A phenylalanine, presented on a helix beside two isoleucines and a leucine, was the most distinctive residue of the site on the target, an FAD/FMN-containing dehydrogenase from Arcobacteraceae. The binder was a helical minibinder of 72 residues. All structures and outcomes described here were computed, and none was measured in a laboratory.

Target sequence: MKRKLILLTLLCFFAKAATLKIDDKISTFSLPNQFDRIYTINSEISMIIIAFQKEDAKLVNDFLSAKNSDFLENKHAIFINNISKTSQIIVKLFTIPELRDYKYNVLLIYNENSKRFLEQEGKITVYLIKDGIVKDIKYISSKEELERVLK

Starting design: SYQAELERLQQAARQEVEDLMESRFRELSAIFGAGSQPAIRRFLEAVKPIELAAALAKLKPVFEEEWRREHQ

Backbone model:
């Protein structure tokens, strides 16, 4: 017996993916943390730190683990780990359990249909934001550079 | 293919175990001090094969279920 499933898909026109750049206004957005708790990010944020690869994320996590658990909150900063390039199986079995040991929020991008944030290979991207507007974008790769931007 | 994807995931799992061992080394070094590092390394090298076997054992049934689901 053949069964045809007629899937009525609402085709949404793709809005052109807008990568966040200098002088752009931050739109409100939401991301889950490592416990699947949704956090809403608004224009009051001062800094977005984003890692796109495991080694870069490890550098940030090693740095933050040496700080108080409220360090990011006190700096009005967030840390986003873009894990969209990692297999979902590896994420489920290894990545998420490790992240749950940290005492701060690690916000996660599981899937990336469009690039929201700028990236340079082997670098951590740091957005500096004032009054909801991106004022600067830095690409860093060391603990010393993390100290300087988060001072 | 099945074989290539499984090998890729197994290599990723080995890397995860290496990262876990390094994380544990840093934690234990902070607790017991730099003088204890050779003993900590010896202990973690003894634990690593056990952790790897456990990781690969968890990986395989999840991979096989995902493979079946995609091959439906």
């Amino acid at each position: 017996m053949k069964r045809k499933l007629i899937l009525l898909t609402l085709l949404c026109f793709f809005a052109k993916a807008a990568t966040l750049k200098i002088d752009d206004k931050i739109s409100t957005f939401s991301l889950p943390n490592q416990f699947d708790r949704i956090y809403t990010i608004n224009s009051e944020i001062s800094m977005i730190i984003i890692a796109f690869q495991k080694e870069d994320a490890k550098l940030v996590n090693d740095f933050l683990s040496a700080k108080n658990s409220d360090f990011l909150e006190n700096k009005h900063a967030i840390f986003i780990n873009n894990i969209s390039k990692t297999s979902q199986i590896i994420v489920k079995l290894f990545t998420i359990p490790e992240l749950r040991d940290y005492k701060y929020n690690v916000l996660l991008i599981y899937n990336e249909n469009s690039k929201r944030f700028l990236e340079q290979e082997g670098k951590i991207t740091v957005y500096l934001i004032k009054d909801g507007i991106v004022k600067d974008i830095k690409y860093i790769s060391s603990k010393e550079e993390l100290e300087r931007v988060l001072k | 293919s099945y074989q290539a994807e499984l090998e890729r995931l197994q290599q990723a799992a080995r890397q995860e175990v290496e990262d876990l061992m390094e994380s544990r080394f840093r934690e234990l070094s902070a607790i017991f001090g730099a003088g204890s590092q050779p003993a900590i390394r010896r202990f973690l090298e003894a634990v690593k094969p056990i952790e790897l076997a456990a990781a690969l054992a968890k990986l395989k049934p999840v991979f096989e279920e995902e493979w079946r689901r995609e091959h439906q």

In the starting model, the binder's first helix lay against target Ile90 and Phe94 and formed salt bridges with Lys54 and Asp62. Its second helix covered target Ile89, Leu93 and Phe94. Each round mutated the parent, the best design up to that point, and was judged against it.

## Round 1: positions 13, 16 and 60

Mutating alanine 13 to valine, glutamate 16 to aspartate and lysine 60 to glutamate had a strongly negative predicted effect. On the parent's first helix, Ala13 rested against target Phe94, while Glu16 paired with Lys54 and touched Ile90 and Phe94. Binder Lys60 had no regular partner. The variant could not be placed reliably, perhaps owing to crowding at Phe94 or the shorter acid.

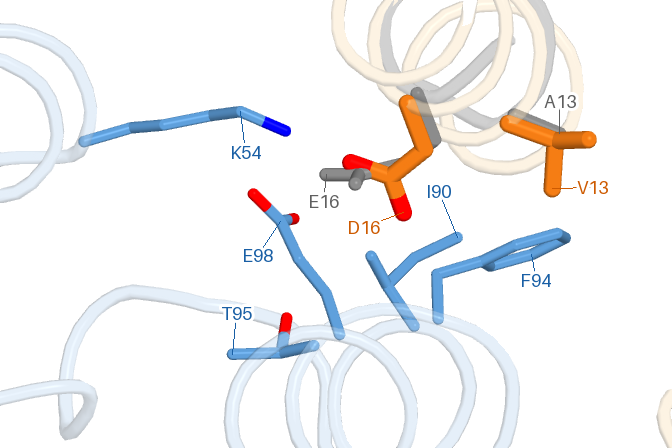
Glutamate 16 to aspartate and alanine 13 to valine on the parent's pose, with old side chains gray, new ones orange, and target residues, including Lys54 and Phe94, blue. Here and below, any dashes link polar atoms that lie close in one sampled model; the text counts only contacts that most of the models share.

## Round 2: positions 9, 60 and 66

The predicted effect of leucine 9 to lysine, lysine 60 to arginine and glutamate 66 to glutamine was negative. Binder Leu9 and Glu66 had contacted target Ile90 and Ile89, respectively. A charge beside these nonpolar residues may have unsettled the interface, although no dependable model of the variant emerged.

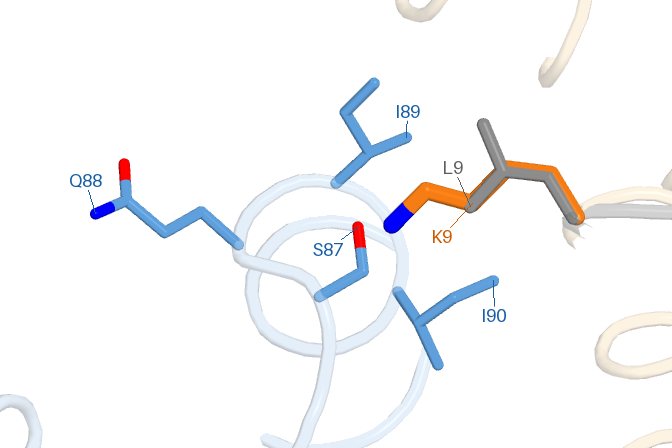
Leucine 9 to lysine, overlaid near target Ile89 and Ile90.

## Round 3: position 13

Alanine 13 to tyrosine, made alone, gave a large negative predicted effect. The alanine's methyl group had fitted against target Phe94, and with tyrosine the binder had no clear placement. Probably the helix approached the target's ring too closely to admit a second ring.

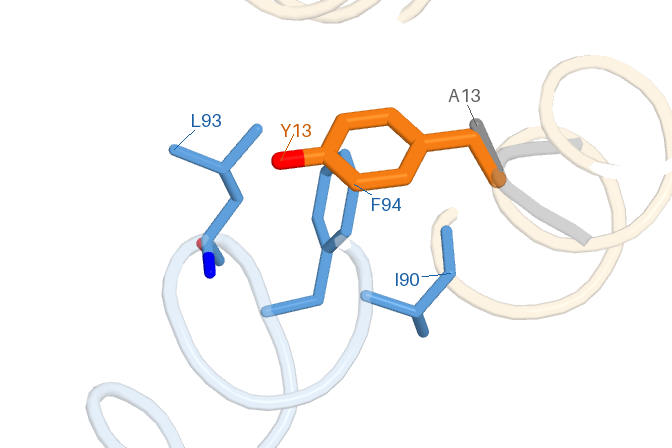
Alanine 13 to tyrosine, overlaid near target Ile90, Leu93 and Phe94.

## Round 4: positions 48, 55 and 67

For lysine 48 to tyrosine, alanine 55 to threonine and tryptophan 67 to tyrosine, the prediction was strongly negative. Of these second-helix residues, only Ala55 had consistently touched the target, at Phe94. Threonine's branch and hydroxyl may have suited that nonpolar contact poorly, but its contribution was not isolated.

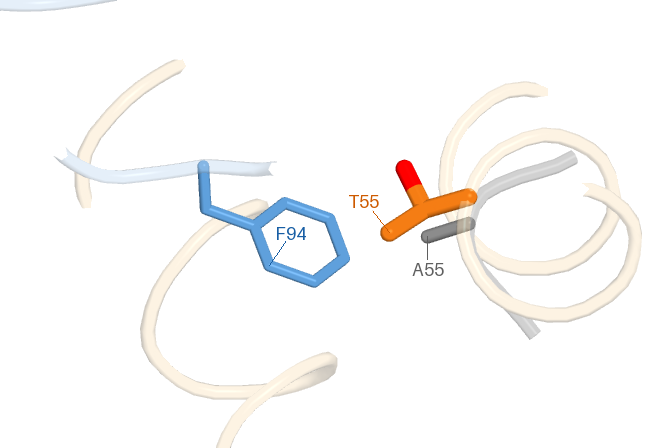
Alanine 55 to threonine, overlaid beside target Phe94.

## Round 5: positions 12, 16 and 66

A large negative predicted effect followed alanine 12 to glycine, glutamate 16 to lysine and glutamate 66 to phenylalanine. Glycine removed the methyl group that had met target Ile90, and it generally destabilizes helices. Lysine reversed the charge facing target Lys54, and phenylalanine added bulk where the binder had touched Ile89. Any of these could have contributed.

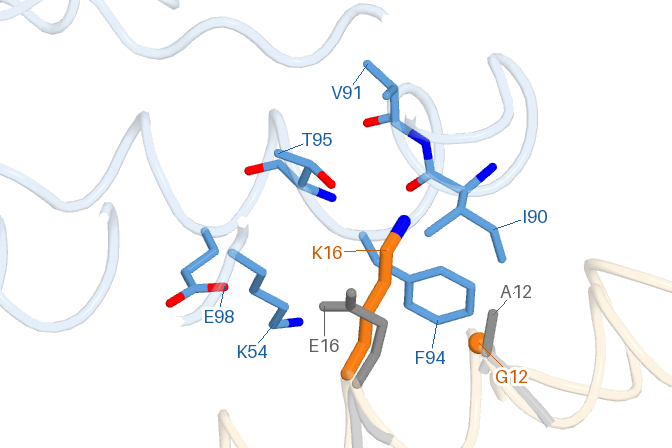
Glutamate 16 to lysine and alanine 12 to glycine, overlaid near target Lys54, Ile90 and Phe94.

## Round 6: positions 9, 16 and 38

Together, leucine 9 to arginine, glutamate 16 to aspartate and proline 38 to aspartate were strongly negative in predicted effect. Binder Pro38 had made no steady contact, so the likelier causes were the charge replacing a nonpolar partner of target Ile90 and the shortened acid opposite Lys54.

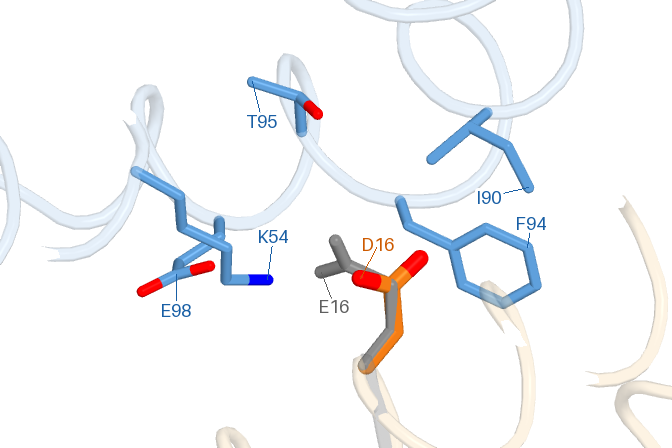
Glutamate 16 to aspartate, overlaid near target Lys54, Ile90 and Phe94.

## Round 7: positions 9, 26 and 59

Leucine 9 to alanine, arginine 26 to tyrosine and leucine 59 to serine produced a sharply negative prediction. The binder's two leucines had covered target Ile90 and Leu93, and smaller residues presumably buried less of that surface. Replacing Arg26 removed a like charge near target Lys58, but also gave up the salt bridge to target Asp62.

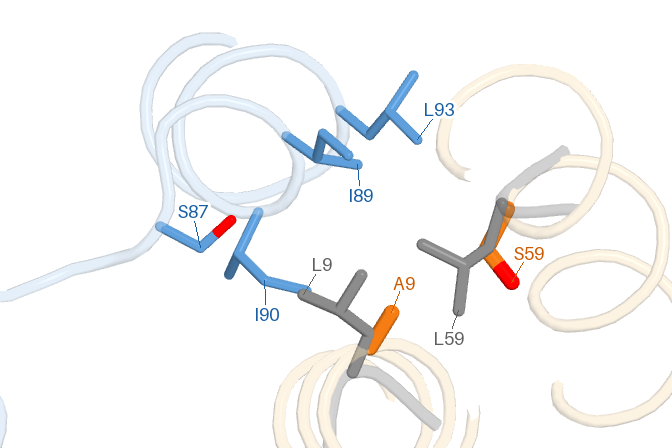
Leucine 9 to alanine and leucine 59 to serine, overlaid near target Ile90 and Leu93.

## Round 8: position 16

By itself, glutamate 16 to aspartate had a large negative predicted effect. Glutamate had reached target Lys54 while lying across Ile90 and Phe94. Aspartate kept the charge with one methylene fewer, yet no convincing complex was obtained, suggesting that length mattered. This mutation could have sufficed to explain rounds 1 and 6.

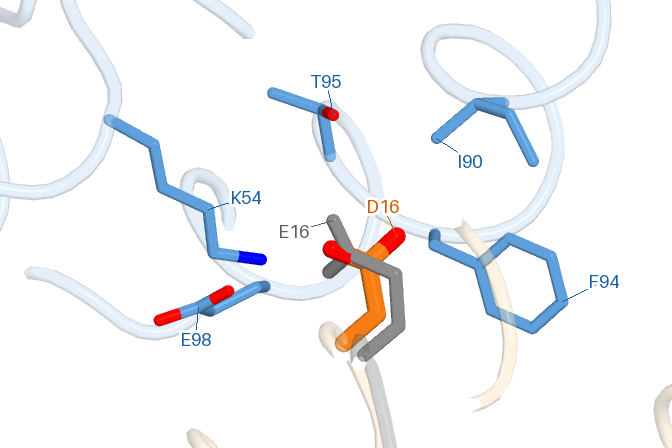
Glutamate 16 to aspartate, overlaid among target Lys54, Ile90, Phe94 and Glu98.

## Round 9: position 16

The predicted effect of glutamate 16 to lysine was also strongly negative. The parent's glutamate sat near target Glu98, so a positive charge might have relieved repulsion, but it also forfeited the salt bridge with target Lys54. With round 8, this implied that the position needed both negative charge and reach.

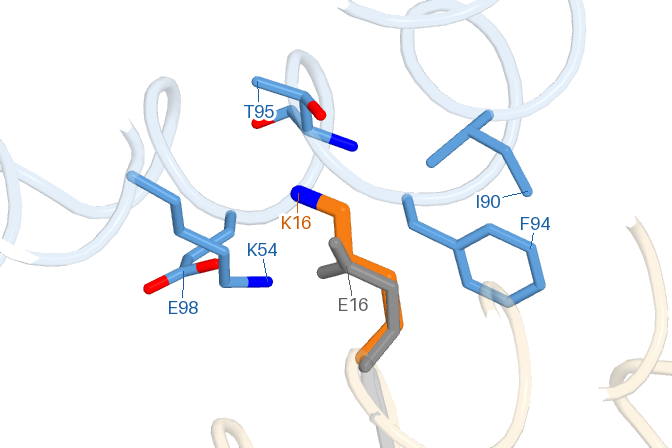
Glutamate 16 to lysine, overlaid near target Lys54, Phe94 and Glu98.

## Round 10: positions 26, 59 and 62

Combining arginine 26 to aspartate, leucine 59 to tryptophan and valine 62 to tyrosine had a heavily negative predicted effect. Binder Leu59 and Val62 had shared target Leu93, with Val62 also touching Ile89, and two aromatic rings may have overfilled this space. The new aspartate could have complemented target Lys58 while repelling target Asp62.

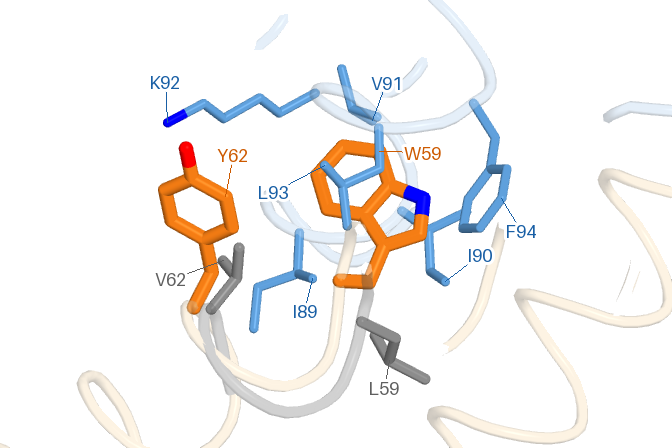
Leucine 59 to tryptophan and valine 62 to tyrosine, overlaid near target Ile89 and Leu93.

## Round 11: position 62

Valine 62 to methionine, made alone, gave a large positive predicted effect. This second-helix residue kept its contacts with target Ile89 and Leu93 and now reached Lys92 as well. Elsewhere, binder Val17 gained contact with target Phe94 and binder Lys58 with target Leu93, while Glu66 largely withdrew from Ile89. The longer, flexible, unbranched side chain probably let the helices settle more closely over the nonpolar patch. This variant became the parent.

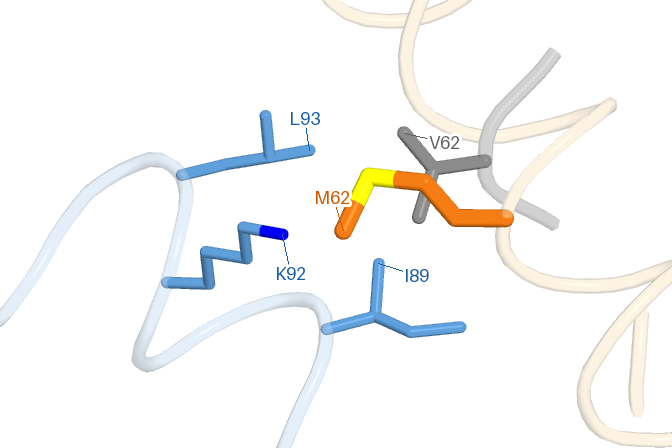
Valine 62 to methionine with target Ile89, Lys92 and Leu93.

## Round 12: position 55

With alanine 55 to phenylalanine, the predicted effect was strongly negative. Binder Ala55 had abutted target Phe94, and the enlarged variant found no well-defined position. As at position 13, there appeared to be room for a methyl group but not for a ring.

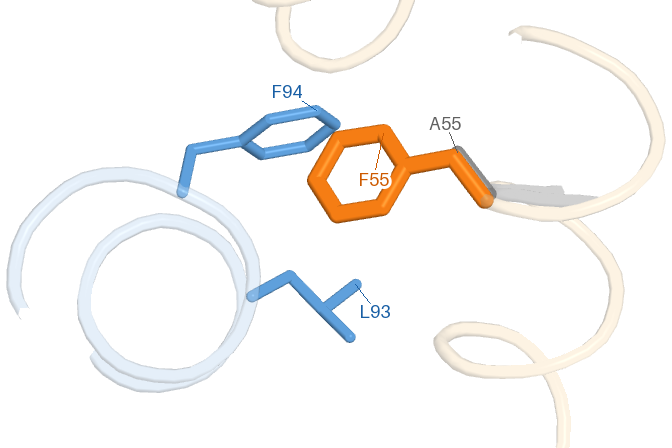
Alanine 55 to phenylalanine, overlaid near target Leu93 and Phe94.

## Round 13: positions 4, 9 and 66

Alanine 4 to glutamate, leucine 9 to arginine and glutamate 66 to glutamine brought a large negative predicted effect. Binder Leu9 now covered both target Ile89 and Ile90, whereas Glu66 only grazed Ile89 and Ala4 had no regular partner. Losing the leucine was the most plausible cause, consistent with rounds 2, 6 and 7, though it was never mutated alone.

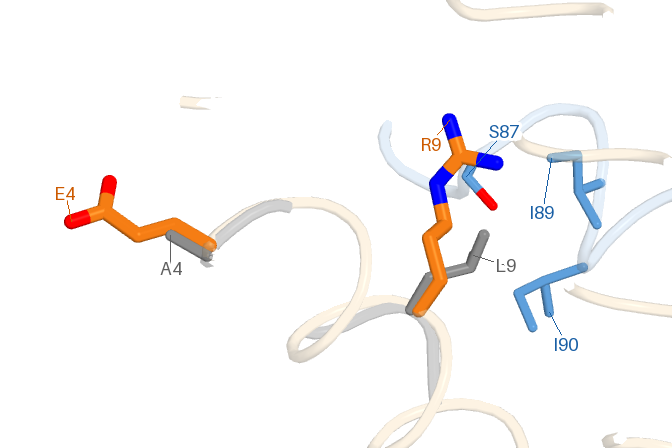
Leucine 9 to arginine and alanine 4 to glutamate, overlaid near target Ile89 and Ile90.

## Round 14: position 48

The prediction for lysine 48 to alanine was strongly negative. This second-helix lysine had no steady contact with the target, yet the variant could not be positioned with confidence. The contacts did not explain the result.

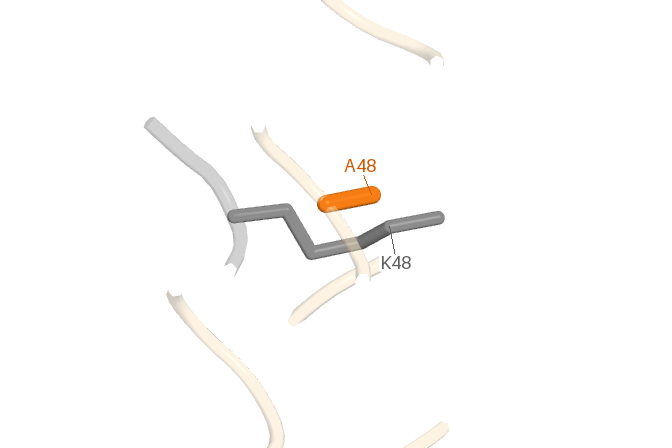
Lysine 48 to alanine, with no target residue near enough to be drawn.

## Round 15: positions 16, 19 and 66

Mutating glutamate 16 to isoleucine, aspartate 19 to valine and glutamate 66 to valine had a sharply negative predicted effect. Binder Glu16 and Asp19 had both formed salt bridges with target Lys54, while Glu66 was marginal. Added hydrophobicity apparently could not compensate for depriving that lysine of both partners.

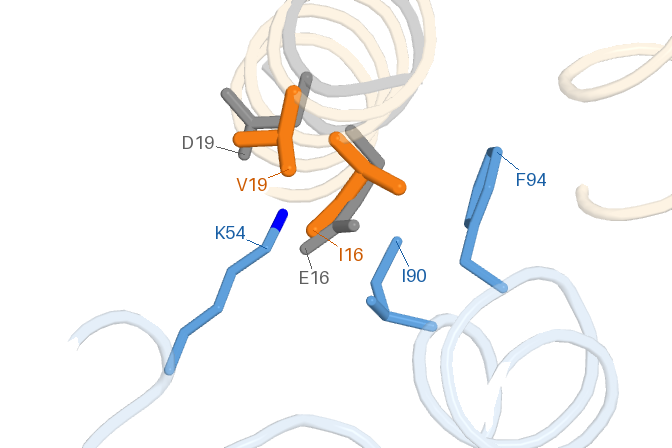
Glutamate 16 to isoleucine and aspartate 19 to valine, overlaid near target Lys54, Ile90 and Phe94.

## Round 16: positions 13, 58 and 63

A strongly negative prediction resulted from alanine 13 to arginine, lysine 58 to arginine and phenylalanine 63 to leucine. Binder Ala13 had met target Phe94, binder Lys58 had lain against Leu93, and Phe63 had brushed Ile89. Crowding at position 13 would agree with round 3, although the other mutations could not be excluded.

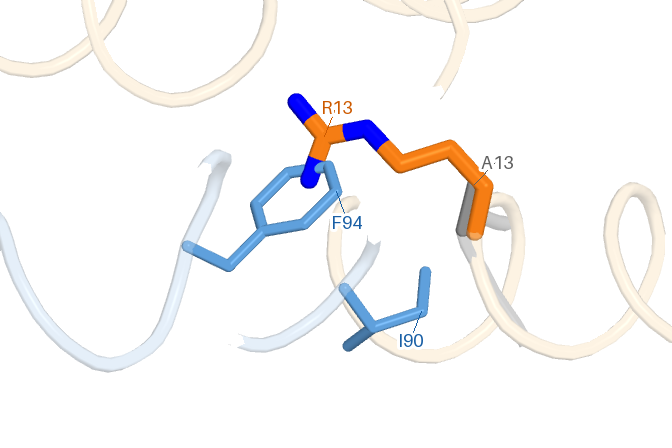
Alanine 13 to arginine, overlaid near target Ile90 and Phe94.

## Round 17: positions 17, 20 and 48

The predicted effect of valine 17 to isoleucine, leucine 20 to arginine and lysine 48 to alanine was positive. On the first helix, Ile17 kept the contact with target Phe94, and its extra carbon may have improved the fit. Arg20 lightly touched that ring, where leucine had made no steady contact, and binder Ser23 gained a hydrogen bond to target Lys58. Ala48 still had no partner, and why it was tolerated here but not in round 14 remained unexplained. No single mutation could be credited, and all three passed into the new parent.

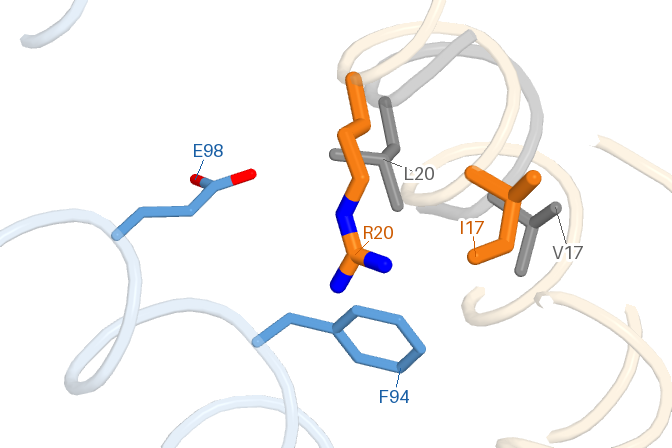
Valine 17 to isoleucine and leucine 20 to arginine with target Phe94 and Glu98.

## Round 18: positions 20, 62 and 66

Arginine 20 to asparagine, methionine 62 to isoleucine and glutamate 66 to valine had a large negative predicted effect. Binder Arg20 and Glu66 had made only glancing contacts, whereas Met62 had spanned target Ile89, Lys92 and Leu93. Returning to a shorter, branched residue there probably sacrificed that reach, though the mutation was not tested separately.

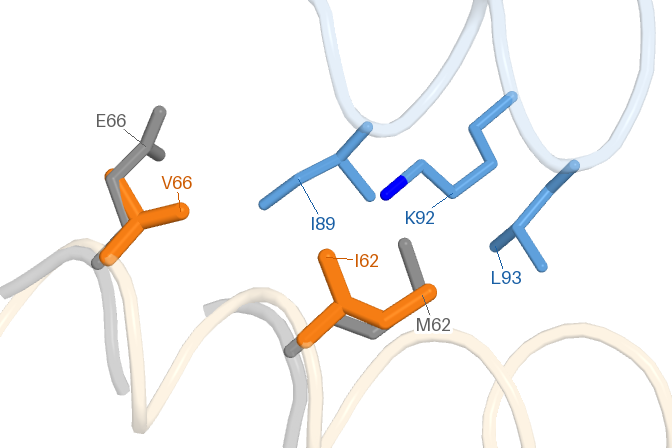
Methionine 62 to isoleucine and glutamate 66 to valine, overlaid near target Ile89, Lys92 and Leu93.

## The resulting design

The best design came from round 17 and carried valine 17 to isoleucine, leucine 20 to arginine, lysine 48 to alanine and valine 62 to methionine. Relative to the start, their predicted effect was strongly positive, and the interface was modelled with confidence.

Final design: SYQAELERLQQAARQEIEDRMESRFRELSAIFGAGSQPAIRRFLEAVAPIELAAALAKLKPMFEEEWRREHQ

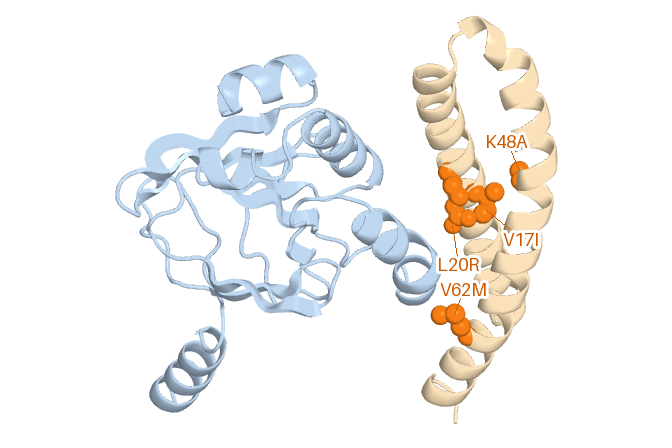
The final complex, with the target pale blue, the binder pale orange, and side chains differing from the start as orange spheres.

The predictions favored a close nonpolar fit around target Phe94, with small alanines at binder positions 13 and 55 and an aliphatic residue such as isoleucine at 17. Binder Leu9, Ala12, Lys58 and Leu59 covered target Ile89, Ile90 and Leu93, and flexible methionine at 62 gave the only gain traceable to one mutation. Target Lys54 was best served by glutamate at 16, accompanied by Asp19, while binder Ser23 hydrogen-bonded to target Lys58.

The predictions disfavored aromatic rings at 13 or 55 and a shorter or oppositely charged residue at 16. Less directly, combined mutations argued against charged or smaller residues at 9, serine or tryptophan at 59, and tyrosine or isoleucine at 62.